# Antibody Fv variants against a Planctomycetota lipoyl-binding domain

The target was a lipoyl-binding domain-containing protein from Planctomycetota.

Target sequence: MIKEIKMPDVGTTVESVILIKWLKKEGEQVKRGESICEVQTDKANVEIESIASGVLLKQIVAEDSEISVGTIIAYIGEPGESIPK

Starting Fv, numbered sequentially along each chain: VH: QVQLLQGGAGLLKPSETLSLTCAVYGGPLRRYLWSWIRQPPGKGLEWIGEIFDSSHTFYNPSLESRISISVDTSKNQVFLRVRFVTAADTAVYFCSGANYIESQGAIADIWGQGTMVTVSS VL: DIVMTQSPLSLPVTPGEPASISCRSSQSLLLSSGRSNLVWYLQKPGQAPHLLIYLASNRFSGVPGRFSGSGSGTDFTLKISRVEVEDVGVYYCMQLVSDFFTFGQGTKLEIK

Computed backbone of the complex, before any changes:
């Protein structure tokens, strides 16, 4: 089952952050609670933790992109699972 | 402060469907991961499942074929359904809102009062 | 499935004395950060459970300092430095690593 990882509300007063870098590669196994990317907020750099375990199937957002809270940033699922377009 | 109020039927016959509600007050549903946990009389806790993002569910594999967890965002409620109940489903059922993921703000631990469900033999 | 095994299952104590509860997982709970995703709950008689410790060693807000958690990977310990009467109840560990969570069997702490 595909799980959508959305950019959470990280306590910023603005509704967007900059994705600095990915900490997990596509195809890599991720445990729930592990950091998958680092973002820059108006206050600090924050690591975003996965809410699901599985394989990181797709990184949706490129590094250095500005992204809104609630934007889908990754798909996690079983190896070879089809991802939504 | 977020508060949970549980509702639903407490006495069932075998093969009926258990339906429980968890009404959420004082906060939006999206802020927490919502879970159902049960406890048979005199026994330990058993995690039933959770729902996140109002659509994605994880279920205990031993129950997966019989359960569904859903959300009604317009009523700010979380639901549990358990089909084809037996005496083994007799338990206190808790709903819980939690945030164990550090990046989503402060860690949170919120529990409903519990609902005793008895399935007659 | 990740099986959580607690020891002891029954723990009679005298108030003022220390208590120690062990929890072992069948698989590592270690995250890439170096932390372990293990929580401890206390369920007092007639109540819903409440969180004591998260990430193996972090006390939740409002939890008295006499409670401490330690361990990593597969072996974890909850310690109470001096047991008080209000500490009676059943203690559960729970893993938060797999797609579905599992509790230990519970440890009933009671005053003797």
């Amino acid at each position: 089952m595909i799980k959508e990882i959305k950019m959470p509300d990280v306590g910023t007063t603005v509704e967007s952050v900059i994705l600095i870098k990915w900490l997990k590669k596509e195809g890599e196994q991720v445990k729930r609670g592990e950091s998958i990317c680092e973002v820059q907020t108006d206050k600090a750099n924050v690591e975003i933790e996965s809410i699901a375990s599985g394989v990181l199937l797709k990184q949706i957002v490129a590094e250095d992109s500005e992204i809104s809270v609630g934007t889908i940033i990754a798909y996690i699922g079983e190896p070879g699972e089809s991802i939504p377009k | 402060q977020v508060q949970l109020l549980q509702g639903g039927a407490g006495l069932l016959k075998p093969s009926e469907t258990l339906s429980l509600t968890c009404a959420v007050y004082g906060g939006p549903l999206r802020r927490y991961l919502w879970s159902w946990i049960r406890q048979p009389p005199g026994k330990g806790l058993e995690w039933i499942g959770e729902i996140f993002d109002s659509s994605h569910t994880f279920y205990n594999p031993s129950l997966e074929s019989r359960i569904s967890i859903s959300v009604d965002t317009s009523k700010n409620q979380v639901f549990l359904r358990v089909r084809f109940v037996t005496a083994a489903d007799t338990a206190v059922y808790f709903c819980s809102g939690a945030n164990y993921i550090e990046s989503q703000g402060a860690i949170a631990d919120i529990w409903g009062q519990g609902t005793m469900v008895t399935v007659s033999s | 499935d990740i099986v959580m095994t607690q020891s002891p299952l029954s723990l009679p104590v005298t108030p003022g004395e220390p208590a120690s509860i062990s929890c072992r997982s069948s698989q590592s709970l270690l995250l890439s950060s170096g932390r372990s995703n293990l929580v401890w709950y206390l369920q007092k008689p007639g109540q819903a459970p409440h969180l004591l410790i998260y990430l193996a060693s972090n006390r939740f807000s409002g939890v008295p300092g006499r409670f401490s958690g330690s361990g990593s990977g597969t072996d974890f310990t909850l310690k109470i430095s001096r047991v008080e009467v209000e500490d009676v109840g059943v203690y559960y560990c729970m893993q938060l690593v797999s797609d579905f969570f599992t509790f230990g069997q519970g440890t009933k702490l009671e005053i003797k």

All structures and effects on binding were computed, not measured.

## 1. VL Ser32Tyr

VL Ser32 in CDR-L1, whose backbone hydrogen-bonded to target Glu34, was changed to tyrosine. Put simply, the binder was predicted to hold the target less tightly, and the starting design remained the running best. The mutant could not be placed reliably on the target. An aromatic ring may have been too bulky where the loop approached so closely.

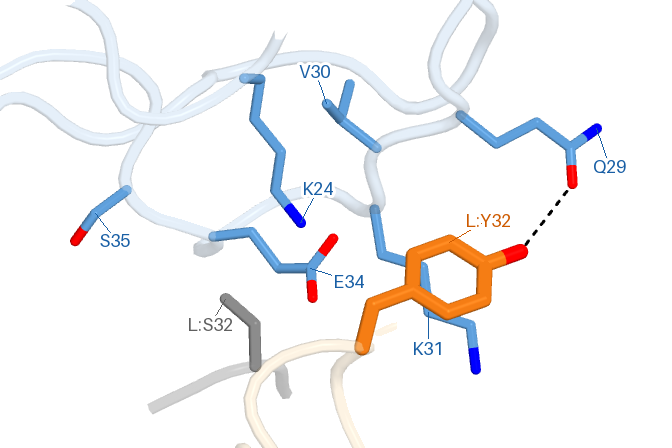
VL Ser32Tyr near target Lys24, Lys31 and Glu34, with the old side chain in gray, the new one in orange and target residues in blue. These views use one predicted model apiece and draw its polar contacts as dashes; the text follows the consensus of the predictions, so the two can differ.

## 2. VH Asp53Asn

VH Asp53 in CDR-H2, which lay against target Lys6 and formed a salt bridge with it, became asparagine. The change weakened predicted binding and was not kept. No dependable model of the complex emerged. Asparagine has nearly the shape of aspartate but no charge, so lost attraction to the lysine was a plausible cause.

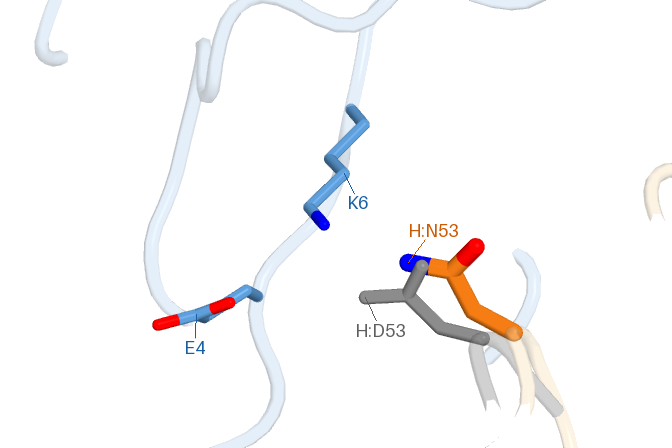
VH Asp53Asn, laid onto the earlier design's pose, beside target Glu4 and Lys6.

## 3. VL Ser32Arg

Arginine replaced VL Ser32, the backbone partner of target Glu34. Against the running best, the mutant was computed to be worse and was set aside. Its position on the target was uncertain. Although arginine can pair with glutamate, this result and that for tyrosine suggested that the site suited a small side chain.

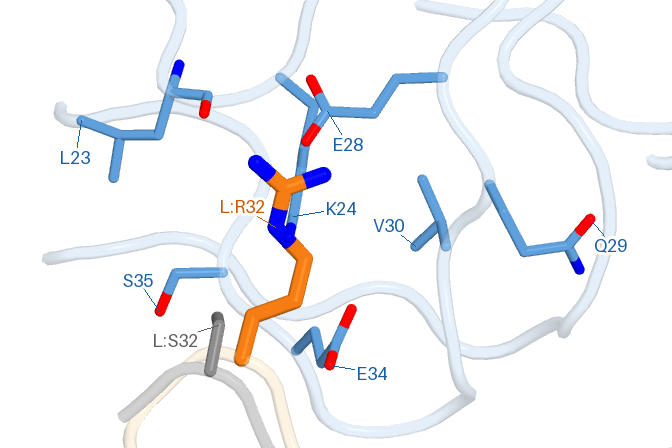
VL Ser32Arg, laid onto the earlier design's pose, near target Lys24, Glu28 and Glu34.

## 4. VL Leu31Ile

VL Leu31 in CDR-L1, which rested against target Lys31 and Glu34, was changed to isoleucine. Carrying this change, the binder was impaired in modelled binding, and leucine was retained. The new contacts could not be assigned with confidence. Because the two residues are isomers, the cost probably came from shape, with isoleucine branching closer to the backbone.

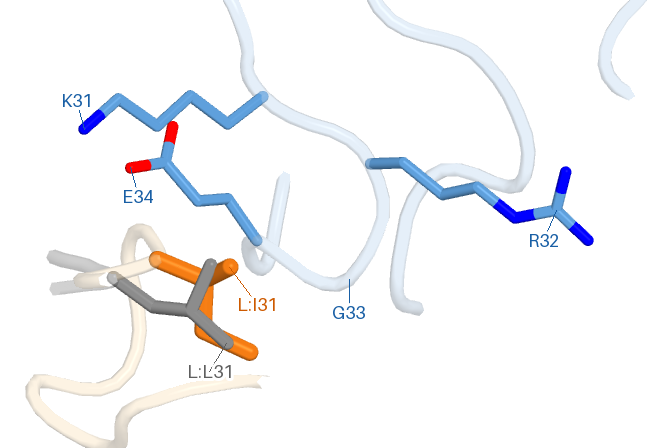
VL Leu31Ile, laid onto the earlier design's pose, beside target Lys31 to Glu34.

## 5. VH His56Ile

VH His56 in CDR-H2, which packed against target Glu4, became isoleucine. The change was expected to raise affinity, and this mutant became the running best. The isoleucine only grazed target Glu4, so its contacts did not explain the gain.

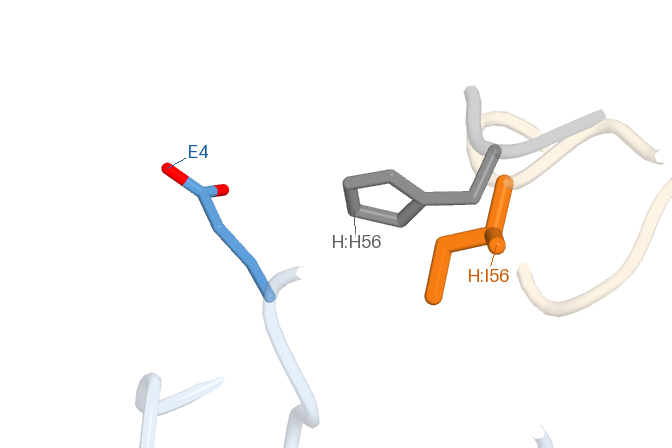
VH His56Ile beside target Glu4, with the earlier binder laid onto the mutant's pose.

## 6. VH Glu50Phe

Phenylalanine replaced VH Glu50 in CDR-H2, which formed a salt bridge with target Arg32. In short, the mutant was predicted to bind less tightly than the running best and was dropped. No reliable bound arrangement was found. The change probably deprived the arginine of its countercharge while crowding it with a nonpolar ring.

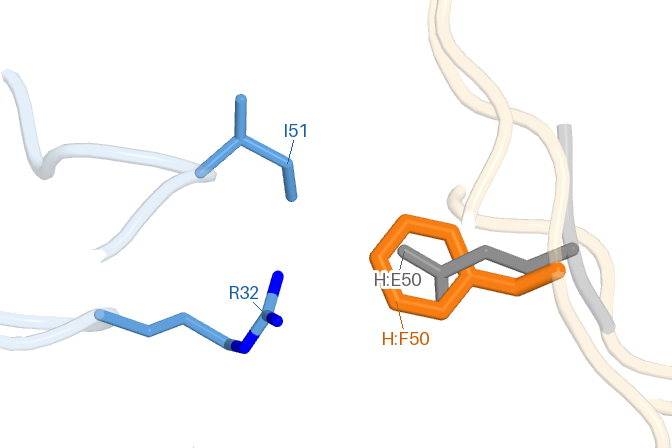
VH Glu50Phe with target Arg32 and Ile51.

## 7. VH Ala106Phe

VH Ala106 in CDR-H3, which had no consistent contact with the target, became phenylalanine. The change strengthened predicted binding and was carried forward. The ring packed against target Pro8 and Ile51, probably covering a nonpolar patch beyond the reach of alanine. Elsewhere, VH Asp53 gained packing and VH Ser55 a hydrogen bond with target Lys6, while VH Tyr100 met target Val10.

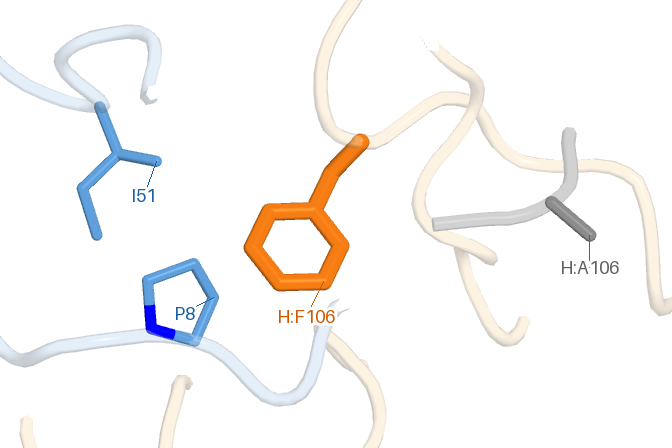
VH Ala106Phe beside target Pro8 and Ile51, with the earlier binder laid onto the mutant's pose.

## 8. VH Ile56Val, VH Ile101Leu, VL Ser98Glu and VL Phe101Leu

This mutant combined VH Ile56Val in CDR-H2 and VH Ile101Leu in CDR-H3 with VL Ser98Glu and VL Phe101Leu in CDR-L3. Neither isoleucine touched the target steadily in the running best, whereas VL Ser98 brushed target Arg32 and VL Phe101 packed against it. The combination was computed to bind better, and all four changes were kept.

VH Val56 now lay against target Lys6, and VH Leu101 still lacked a steady partner. VL Glu98 lightly touched target Arg32 and Ser53, while VL Leu101 preserved the packing on that arginine. VH Arg30, Leu33 and Phe52 gained contacts with target Val69, Ile51 and Lys6, respectively, and VH Tyr100 lost a hydrogen bond to the backbone of target Glu49. Broader packing may have helped, but no single change could be credited.

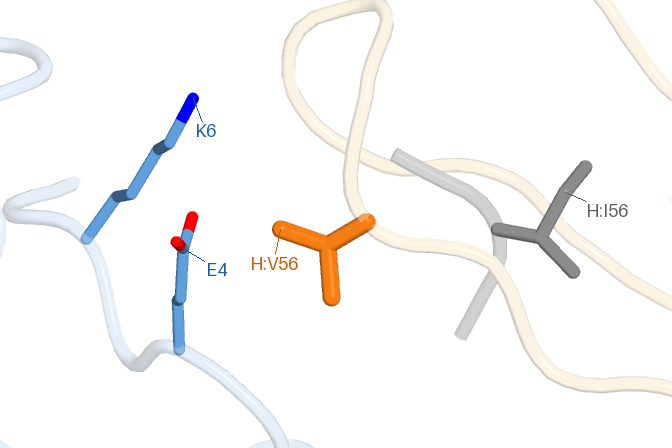
VH Ile56Val with target Glu4 and Lys6.

## 9. VH Arg30His, VH Ser55Gly, VH Val56Leu and VL Ser28Thr

VH Arg30His in CDR-H1 was combined with VH Ser55Gly and VH Val56Leu in CDR-H2 and VL Ser28Thr in CDR-L1. Beforehand, VH Arg30 touched target Val69, VH Ser55 hydrogen-bonded to target Lys6, VH Val56 packed against the same lysine, and VL Ser28 grazed target Lys31. Carrying these changes, the binder was greatly impaired in predicted binding relative to the running best, and none was kept.

VH His30 only brushed target Asp9, VH Gly55 had no stable contact, VH Leu56 lay against target Lys3, and VL Thr28 still grazed target Lys31. VL Asp99 gained a salt bridge to target Lys3, but VH Leu33 lost target Ile51 and VH Phe52 lost target Lys6 and Pro8. Loosening of this VH surface probably contributed, although the individual changes were not separated.

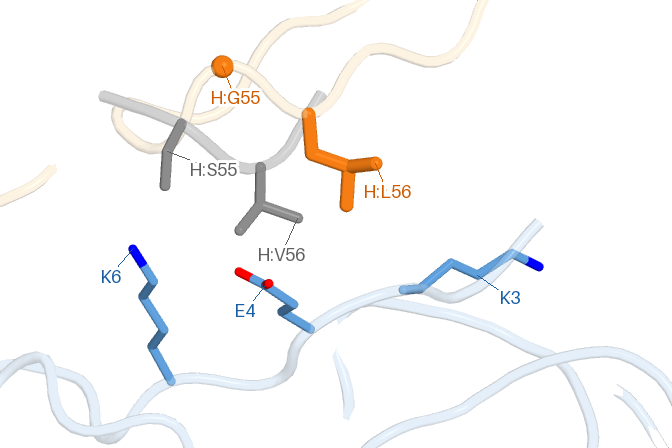
VH Val56Leu and VH Ser55Gly with target Lys3, Glu4 and Lys6.

## 10. VL Leu31Gln

Glutamine replaced VL Leu31, which then packed against target Lys31, Gly33 and Glu34. The change was expected to lower affinity and was not adopted. Glutamine hydrogen-bonded to the backbone of target Arg32 and Gly33 and touched target Gly33 and Glu34. Packing on target Lys31 passed to VL Val97, while VH Leu33 lost target Ile51 and VH Ser103 lost its hydrogen bond to the backbone of target Glu47. The new polar bonds apparently did not make up for the nonpolar fit of leucine.

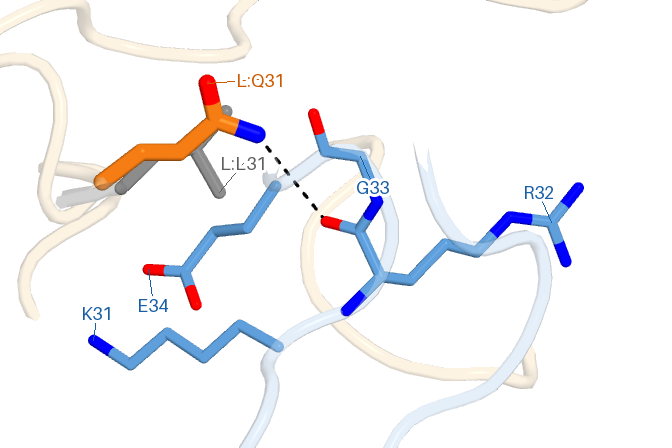
VL Leu31Gln with target Lys31, Arg32, Gly33 and Glu34.

## 11. VH Gln104Pro

VH Gln104 in CDR-H3, whose backbone hydrogen-bonded to target Glu49, became proline. Put simply, the mutant was predicted to bind more tightly, and it became the running best. Proline only skimmed target Glu49, but VH Leu101 reached target Val10 and VH Phe106 extended onto target Arg32 and Gly33. VH Arg30 left target Val69, and VH Phe52 and Asp53 no longer packed against target Lys6. Proline restricts the backbone and may have held CDR-H3 in a shape that seated its neighbors better.

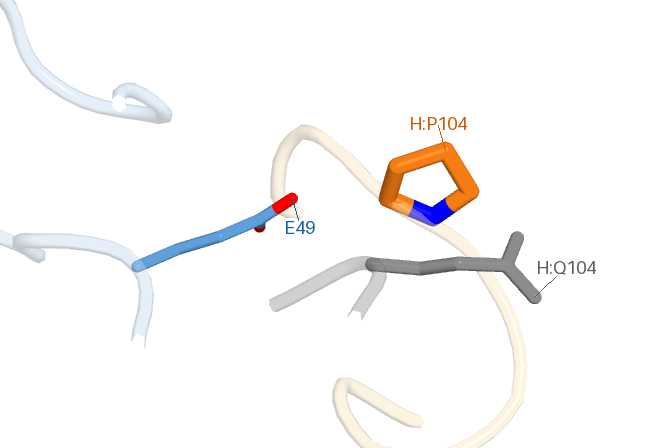
VH Gln104Pro with target Glu49.

## 12. VL Glu98Phe

VL Glu98 in CDR-L3, in light contact with target Arg32 and Ser53, was changed to phenylalanine. This left predicted binding about as it was, and glutamate stayed. The ring made only glancing contact with target Lys31, Arg32 and Ser53, suggesting that neither charge nor aromatic bulk mattered much here.

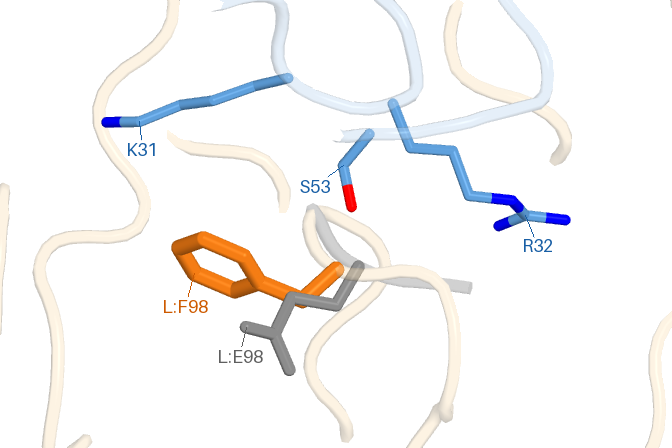
VL Glu98Phe with target Lys31, Arg32 and Ser53.

## 13. VH Pro104Gly

Glycine replaced VH Pro104, which skimmed target Glu49. Compared with the running best, the mutant was computed to be worse and was discarded. Glycine touched that glutamate just as lightly, but VH Gly105 lost its backbone hydrogen bond to it. VH Leu101 and Phe106 also lost target Val10 and Arg32, respectively, although VH Phe52 and Asp53 returned to target Lys6, the aspartate with a salt bridge. This near reversal of the contacts seen with proline supported the inference that a stiffer loop was preferable.

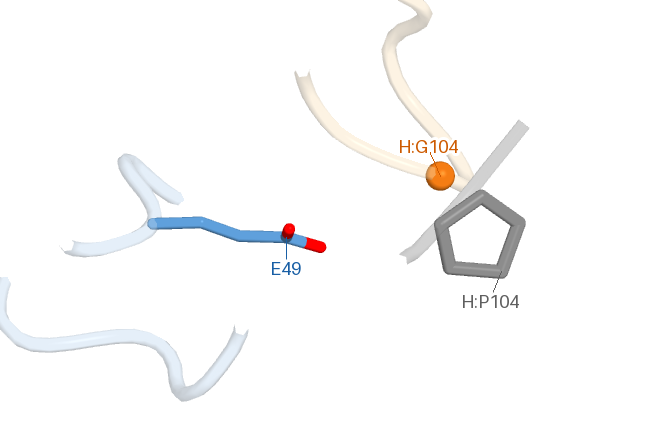
VH Pro104Gly with target Glu49.

## 14. VH Phe106Trp

VH Phe106, by then nestled against target Arg32, Gly33, Glu49, Ser50 and Ile51, became tryptophan. With this change, modelled binding was impaired relative to the running best, so phenylalanine was retained. Tryptophan packed against target Pro8 and Ile51, hydrogen-bonded to the backbone of target Glu49, and bonded through its own backbone to target Arg32.

VH Asp53 regained target Lys6 and VH Tyr100 met target Val10. However, hydrogen bonds were lost between VH Gly105 and target Glu49, VL Val97 and target Arg32, and VL Asp99 and target Ser53. The larger ring may have displaced both CDR3 loops.

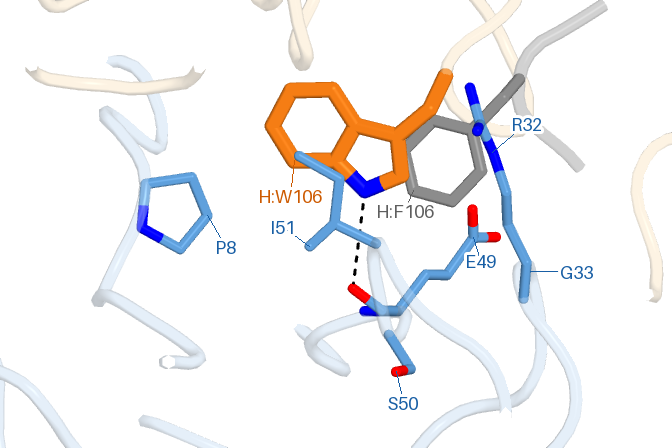
VH Phe106Trp with target Pro8, Arg32, Glu49 and Ile51.

## 15. VL Glu98Tyr

Tyrosine replaced VL Glu98, which brushed target Arg32 and Ser53. The change was expected to leave affinity roughly intact, and the running best stood. Like phenylalanine, tyrosine only grazed target Lys31, Arg32 and Ser53. Target Ser53 exchanged a hydrogen bond with VL Asp99 for one with the backbone of VL Val97, possibly an even trade.

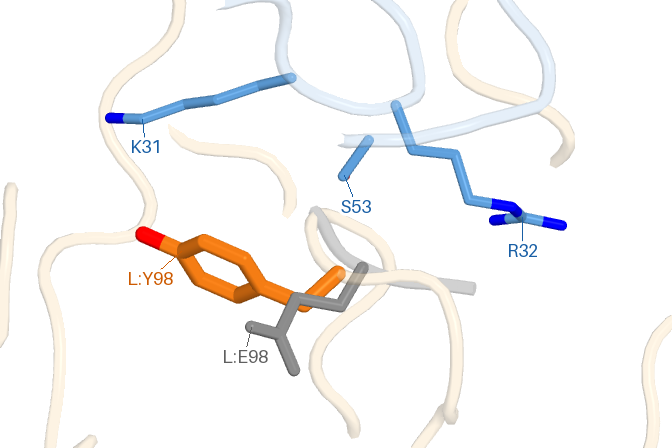
VL Glu98Tyr with target Lys31, Arg32 and Ser53.

## 16. VL Leu31Lys

VL Leu31, resting against target Lys31 and Glu34, was changed to lysine. In plain terms, the binder was predicted to hold the target far less tightly, and the change was rejected. The new lysine hydrogen-bonded to the backbone of target Gly33 and touched target Glu34, but did not pack against target Lys31. VH Arg30 gained contact with target Asp9, VL Ser32 hydrogen-bonded to target Lys24, and target Ser53 again switched from VL Asp99 to VL Val97. A positive charge near target Lys31 and Arg32 may have compounded the loss of leucine's fit.

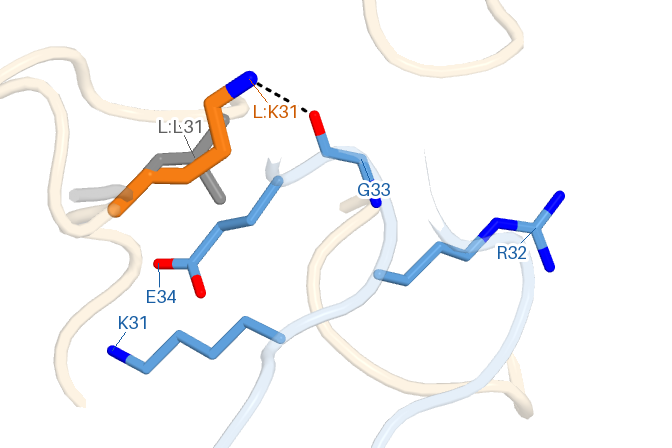
VL Leu31Lys with target Lys31, Arg32, Gly33 and Glu34.

## The best design and what the predictions favored

Mutant 11 was the best overall and was predicted to bind far better than the starting design. It carried VH His56Val, Ile101Leu, Gln104Pro and Ala106Phe, with VL Ser98Glu and Phe101Leu, and its interface was modelled with confidence.

Final Fv: VH: QVQLLQGGAGLLKPSETLSLTCAVYGGPLRRYLWSWIRQPPGKGLEWIGEIFDSSVTFYNPSLESRISISVDTSKNQVFLRVRFVTAADTAVYFCSGANYLESPGFIADIWGQGTMVTVSS VL: DIVMTQSPLSLPVTPGEPASISCRSSQSLLLSSGRSNLVWYLQKPGQAPHLLIYLASNRFSGVPGRFSGSGSGTDFTLKISRVEVEDVGVYYCMQLVEDFLTFGQGTKLEIK

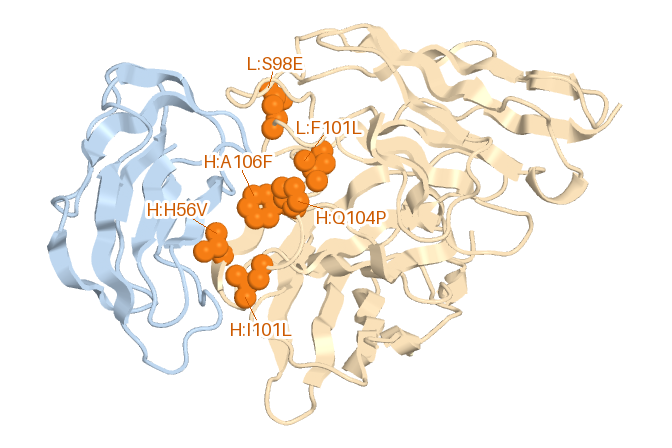
The whole final complex, with the target in pale blue, the binder in pale orange and side chains that differ from the start as orange spheres.

The predictions favored nonpolar cover over target Pro8, Val10, Ile51 and Ala52, supplied by VH Leu33, Phe52, Phe58, Tyr100, Leu101 and Phe106. At VH position 106, phenylalanine was preferred to both smaller alanine and larger tryptophan. At VH position 104, proline was preferred to glutamine and glycine, probably because it shaped the loop.

Around this patch, the models favored complementary charges. VH Glu50 paired with target Arg32, VH Arg30 and Arg31 with target Asp9, and VL Asp99 with target Lys3, although of these only VH Glu50 was changed alone. Aspartate was also preferred to asparagine at VH position 53 in the starting design, though its salt bridge was absent from the final interface.

Along target Lys31 to Glu34, the favored design made backbone hydrogen bonds through VL Leu30, Ser32 and Val97 and packed with VL Leu31 and Leu101. VL position 98 accepted glutamate, phenylalanine or tyrosine about equally. The predictions argued against bulky residues in place of VL Ser32, an aromatic in place of VH Glu50, and a β-branched, polar or especially a positively charged replacement for VL Leu31.